User: The target is a CopC domain-containing protein from Brevundimonas: MSAQEHAAMPAAPASGIVTVPADNAMLSAAPQTFSATFPHAMTLKSLTVTGPATDTVNVEIAASTAPQMTVTTPLPTLAPGSYSAAWTATGSDGHEMNGTVRFMVH
The starting nanobody, numbered sequentially, is: EVQLVESGGGLVRAGGSLRLSCAASLRTPSLIITFMGWFRQDPGKEREFVAAINWSDGQTSYPDSVKGRFTISKDNARNAVYLQMNNLKPEDTAVYYCAVLAGYKDVGNNANYWGQGTQVTVSS

Co-folded model of the target and the binder:
Amino acid sequence: MSAQEHAAMPAAPASGIVTVPADNAMLSAAPQTFSATFPHAMTLKSLTVTGPATDTVNVEIAASTAPQMTVTTPLPTLAPGSYSAAWTATGSDGHEMNGTVRFMVH
Amino acid sequence: EVQLVESGGGLVRAGGSLRLSCAASLRTPSLIITFMGWFRQDPGKEREFVAAINWSDGQTSYPDSVKGRFTISKDNARNAVYLQMNNLKPEDTAVYYCAVLAGYKDVGNNANYWGQGTQVTVSS
């Protein structure tokens, strides 16, 4: 379970990709990182966070990293409110995946 | 994609109560609400989170400043939320804004939509 939510049963994601924060989560503290765990090794290509002020932040991703089963990147400071995080990732063969995570910080 | 209409603000003495309402008009029936809730803002200050409800499971969230005094509820049929505000204090004076995070399933284009705001004034 994520660091902010110790007791909840995990739900299997439809894509087989597990994120922290989890999709649809209501969190008691702002997450310090975004992570995604893939069915095979990937590199996170982009992460775009849209917040309650309707501003969109393109999170800086390290220019070159080896593909990993779990990728983690720091997040900017997030004020309380609703967020939508859109991510993309690519495998070593150029195969792309993408997803959206919606969460609330209270 | 989403239009919000707030109501229920006004002037009340400290210790009093108000109930705010907000109804969402979705441009299409395929839009999905994820979170809906309330923020407030004093002139010259940043917006402050007040209350939210997870549309799918009804889980609610409040900051410590209003916990125990404010209660959010929803009406699925009307795409509406209500904020019951009890034991109001002068510090609760602000413009209250309804907000919704909504988008289309599987597209990743979720956005926050905002109402025009309703004034709440709590006098000593």

Reply: All structures and effects on binding here come from a model, with nothing measured in an assay.

User: The first variant combines F35E, S61H and L101Y. Binder F35 lies against target N24, M26, R102, F103 and M104, binder S61 hydrogen-bonds to target H106, and binder L101 contacts target S82 and R102. True or false: the predicted binding weakens.

Reply: True, and by a lot. The model cannot place this variant reliably. A charge in F35's largely nonpolar surroundings could be costly, but three simultaneous edits leave the cause open. The starting design remains the template, the best so far and the base for further edits.

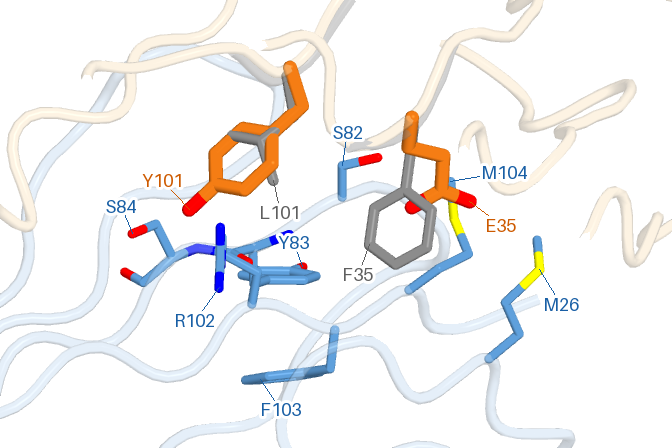
F35E and L101Y overlaid on the template's pose near target M26, S82 and R102 to M104, with old side chains gray, new ones orange and target residues blue. In every panel, a dashed line is a polar contact in that particular model; only those that persist from model to model count as bonds in the text.

User: Binder N54, in CDR2, hydrogen-bonds to the backbone of target N24 and touches M26. Should I expect N54S to bind better or worse?

Reply: Much worse, with no dependable pose predicted. Serine can form hydrogen bonds, but it is probably too short to make this one.

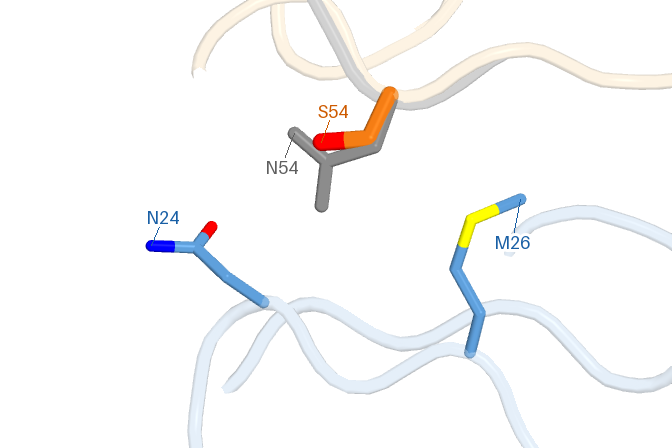
N54S overlaid on the template's pose, beside target N24 and M26.

User: Its neighbour I53 only grazes target M26. Might I53F be expected to bind more poorly?

Reply: Yes, far more poorly, and its placement is uncertain. So slight a contact doesn't explain that; perhaps the larger ring disturbs the nanobody's own packing around CDR2.

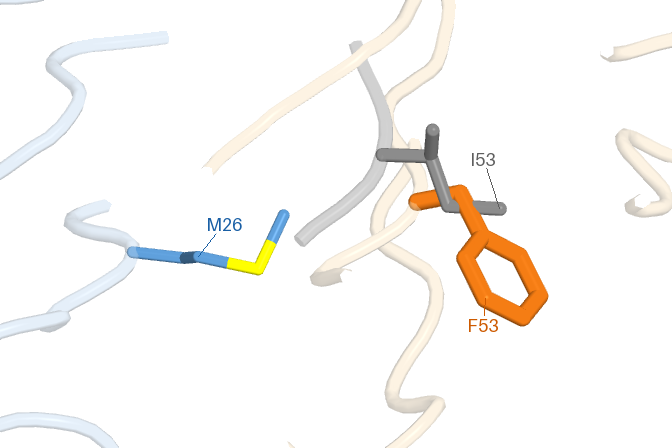
I53F with target M26.

User: Now L101Y alone, replacing the CDR3 leucine that meets target S82 and R102. True or false: it weakens predicted binding.

Reply: True, severely, and no convincing complex emerges. Tyrosine may be too bulky here. This edit alone is enough for a loss like the first variant's, though that doesn't clear the other two.

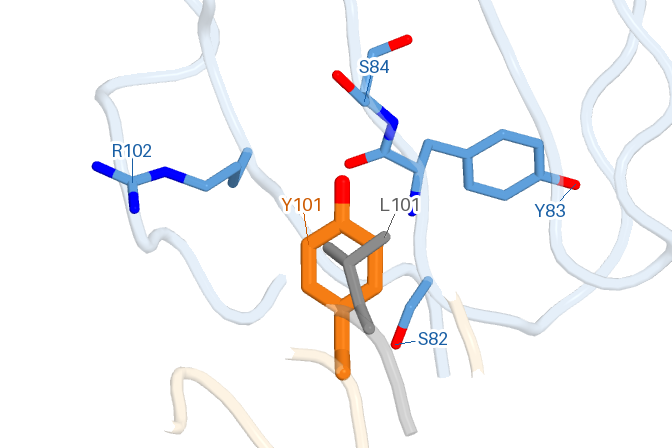
L101Y with target S82, Y83, S84 and R102.

User: What about N54A, at the binder asparagine that bonds to target N24 and touches M26? Is the forecast better or worse than the template's?

Reply: Far worse, again without a trustworthy pose. Alanine and serine both lack the amide, which suggests that its reach and hydrogen bonding help anchor CDR2.

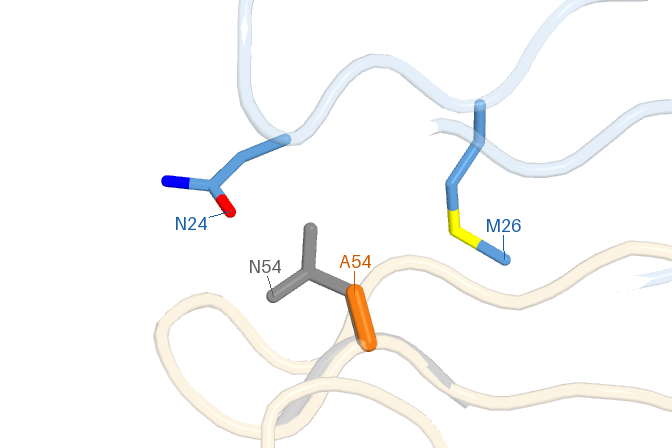
N54A overlaid on the template's pose, next to target N24 and M26.

User: G108, in CDR3, makes only faint contact with target A86 and T100. Might G108R be expected to bind more poorly?

Reply: No, it should bind better. The arginine rests against target A86 and hydrogen-bonds to the backbones of A86, W87 and G99. Its length likely gives access to a surface glycine can hardly reach. G108R joins the template.

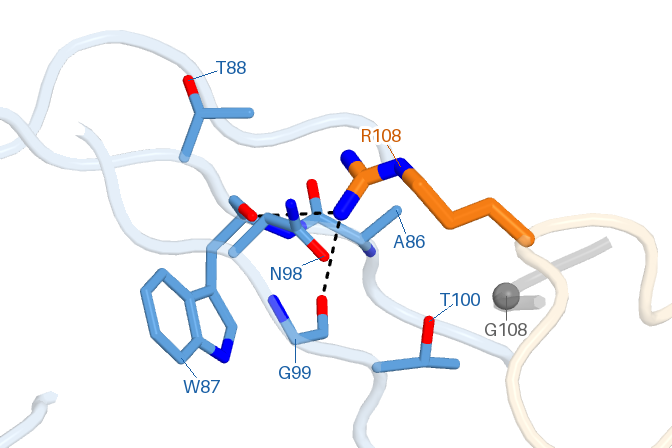
G108R with target A86 to T88 and N98 to T100.

User: Binder N110, also in CDR3, touches target R102. True or false: N110D makes a weaker binder in the model.

Reply: False, the modelled binding is stronger. D110 keeps that contact, forms a salt bridge with target R102, and touches and hydrogen-bonds to S84. Aspartate is nearly the same shape as asparagine, so the complementary charge is the likely benefit. The template takes on N110D.

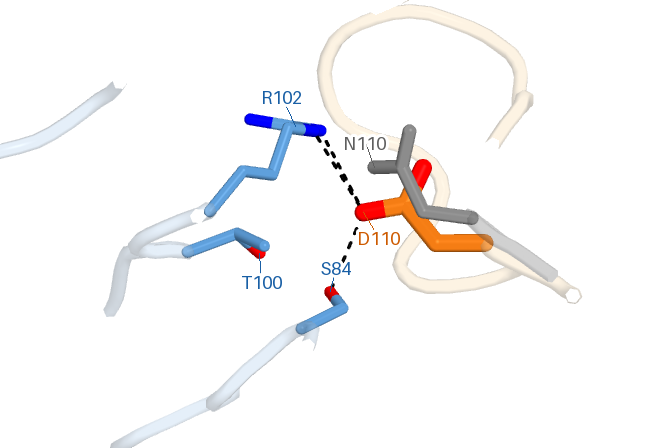
N110D with target S84, T100 and R102.

User: T34, in CDR1, also leans on target R102. If I'm considering ordering T34Y, is it predicted to bind better or worse?

Reply: Better. Y34 lies against target R102 and adds a hydrogen bond to it. Binder D110 loses its close packing with that arginine but keeps the salt bridge. An aromatic ring with a hydroxyl plausibly suits arginine's flat, polar end, and T34Y is carried forward.

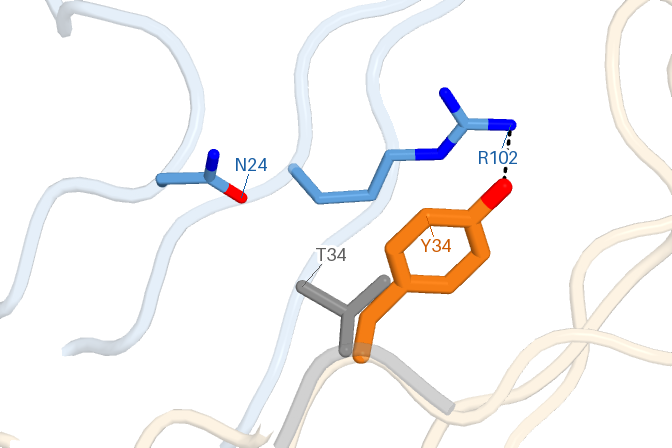
T34Y with target N24 and R102.

User: In this template, binder L101 contacts target S82, S84 and R102. Might L101F be expected to bind more poorly?

Reply: Yes, much poorer binding is expected. The ring keeps those contacts and adds target Y83, but binder F35 loses touch with S82, and binder R108 loses its bonds to the A86 and W87 backbones. The extra bulk seems to shift neighbouring contacts, so touching more residues need not help. The leucine stays.

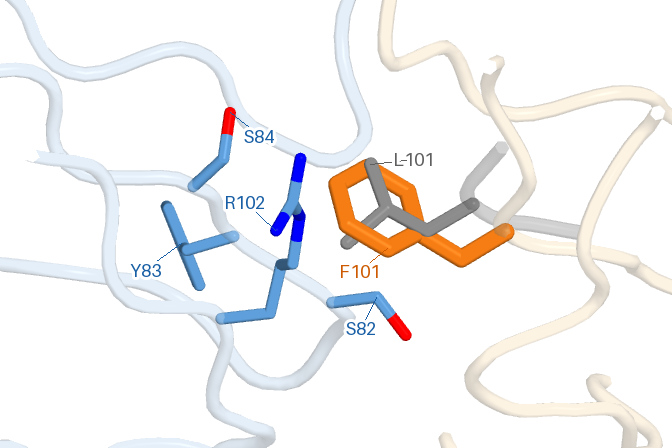
L101F with target S82 to S84 and R102.

User: Binder F35 now spans target N24, M26, S82, R102, F103 and M104. True or false: F35I lowers the predicted affinity.

Reply: True, sharply, and the model settles on no clear pose. Isoleucine is still hydrophobic, but its smaller, branched shape probably cannot cover the patch as a flat ring does.

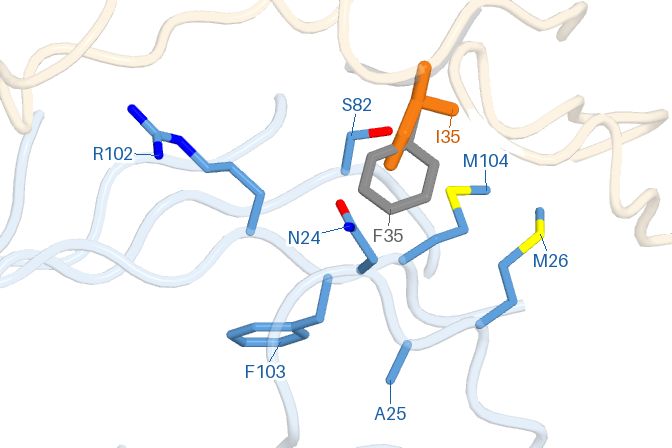
F35I overlaid on the template's pose, among target N24 to M26, S82 and R102 to M104.

User: L101Q puts a polar side chain where the binder's leucine meets target S82, S84 and R102. Better or worse, by prediction?

Reply: Far worse. Q101 still touches target S82 and hydrogen-bonds to the Y83 backbone, but gives up S84 and R102, while binder N112 loses its bond to the S82 backbone. Taken with the aromatic edits, this suggests the site needs both leucine's moderate size and its nonpolar character.

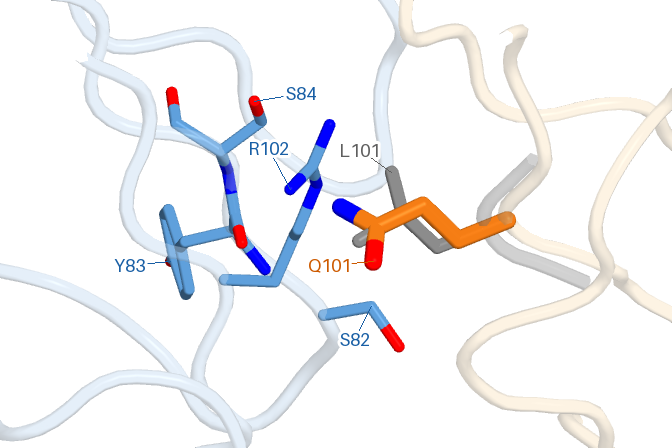
L101Q with target S82 to S84 and R102.

User: Might F35D, replacing the binder ring that covers target M26, F103, M104 and their neighbours, be expected to bind more poorly?

Reply: Yes, a large drop is predicted, with no reliable placement. Target R102 is nearby, but any attraction to it apparently cannot repay losing the ring and putting a charge against nonpolar residues.

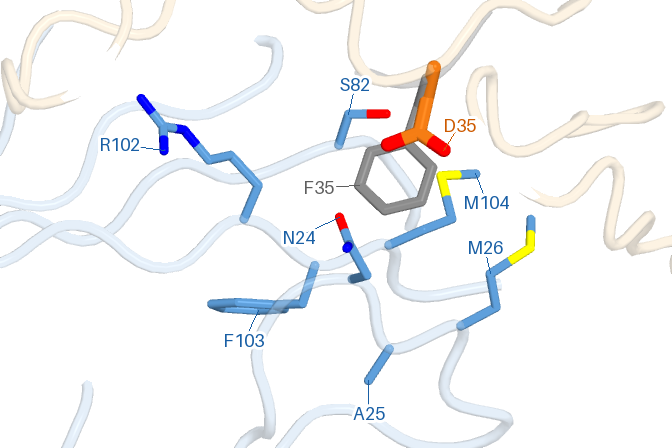
F35D overlaid on the template's pose, among target N24 to M26, S82 and R102 to M104.

User: Next come S61T, L101Q and D110G together. Binder S61 bonds to target H106, L101 contacts target S82, S84 and R102, and D110 pairs with target R102 and S84. True or false: computed binding weakens.

Reply: True, greatly, and the pose is unresolved. L101Q already causes a large predicted loss alone, and glycine cannot make the salt bridge. The separate effects of S61T and D110G remain unknown.

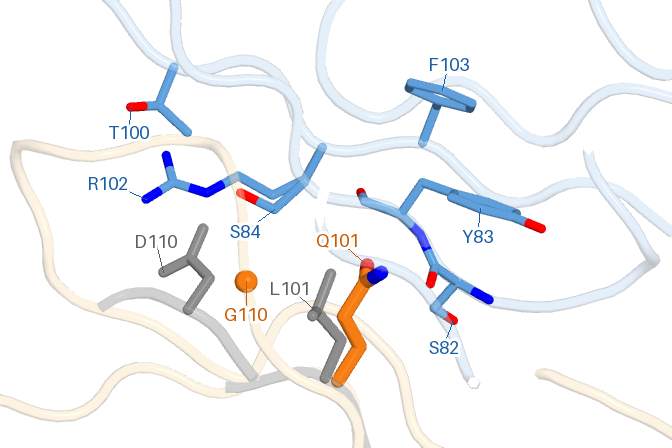
L101Q and D110G overlaid on the template's pose, near target S82 to S84, T100, R102 and F103.

User: D110N replaces the binder aspartate that hydrogen-bonds to target S84 and forms a salt bridge with R102. Should it bind better or worse than the template?

Reply: Worse; predicted binding drops. N110 still bonds to target S84 and touches R102, but the salt bridge goes, as does binder Y34's hydrogen bond to R102. Since the S84 bond survives, the negative charge is probably what matters. D110 is retained.

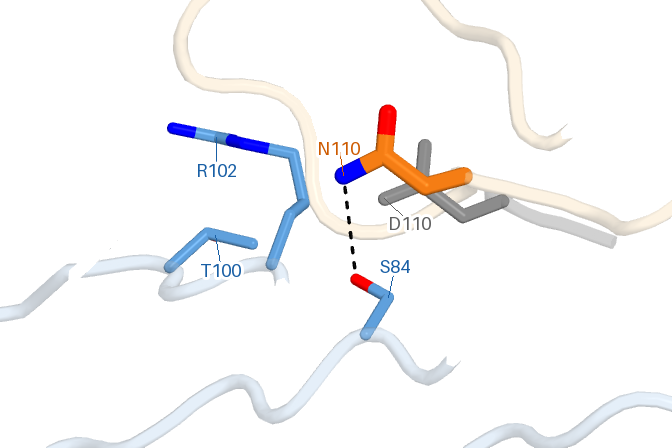
D110N with target S84, T100 and R102.

User: Binder Y34 rests against target R102 and hydrogen-bonds to it. Might Y34R be expected to bind more poorly?

Reply: Yes, it should bind far more poorly. R34 still touches target R102, and binder D110 regains close packing there, but the hydrogen bond is gone and two positive charges now sit together. Repulsion is the likely cost.

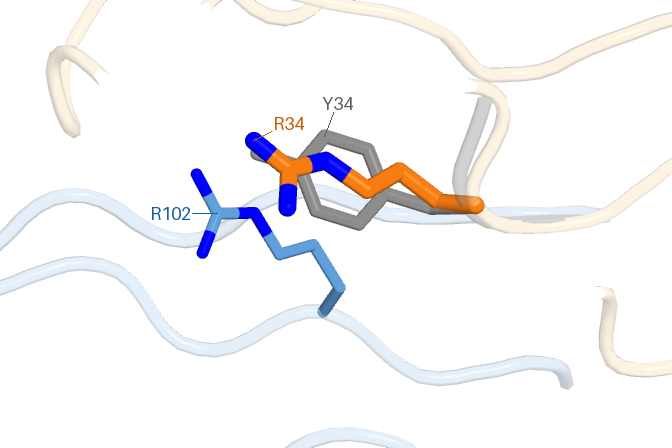
Y34R with target R102.

User: Take S61R, Y104A and R108K together. Binder S61 touches and hydrogen-bonds to target H106, binder Y104 just brushes target R102, and binder R108 bonds to the target backbone at A86 and W87. True or false: predicted binding is weaker.

Reply: False, it is predicted to be stronger. R61 gives up the hydrogen bond but lies against both target H106 and M26, while binder Q59 loses its M26 contact. A104 still only brushes target R102, and K108 merely skims target A86 and N98, without the backbone bonds. These contacts don't readily explain the gain, and no single edit can be credited. All three enter the template.

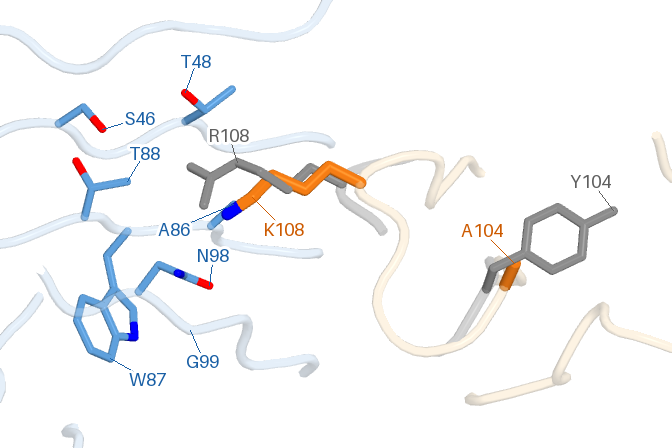
R108K and Y104A with target S46, T48, A86 to T88, N98 and G99.

User: Which design comes out best overall?

Reply: That last variant, carrying T34Y, S61R, Y104A, G108K and N110D relative to the start. It is predicted to bind far better than the starting design, with a confidently modelled interface. Its sequence is: EVQLVESGGGLVRAGGSLRLSCAASLRTPSLIIYFMGWFRQDPGKEREFVAAINWSDGQTRYPDSVKGRFTISKDNARNAVYLQMNNLKPEDTAVYYCAVLAGAKDVKNDANYWGQGTQVTVSS

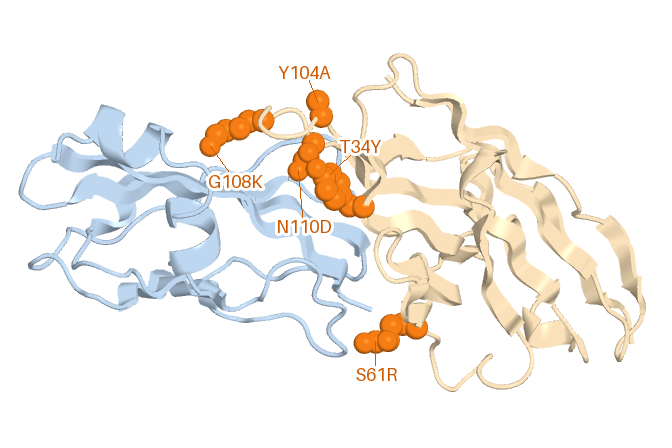
The whole final complex, with the target pale blue, the binder pale orange and side chains that differ from the start as orange spheres.

User: What does this target want from a binder?

Reply: The predictions favor a binder built around target R102 and the adjoining patch of M26, F103 and M104. For R102, they favor a negative charge at binder position 110, a tyrosine at 34 to pack and hydrogen-bond, and a compact, nonpolar leucine at 101. For the patch, they favor phenylalanine's ring at 35, with asparagine at 54 reaching the target's N24 backbone.

Binder F39, F49, A52, N112 and W114 also contribute contacts, with the last two bonding to the target backbone, but their preferences are untested. Arginine at 108 improves on glycine in the model, while lysine there, arginine at 61 and alanine at 104 are supported only as a set.

The predictions argue against a positive charge at binder position 34, an acidic or smaller branched residue at 35, phenylalanine at 53, a shorter side chain at 54, an aromatic or polar replacement at 101, and removing the charge at 110.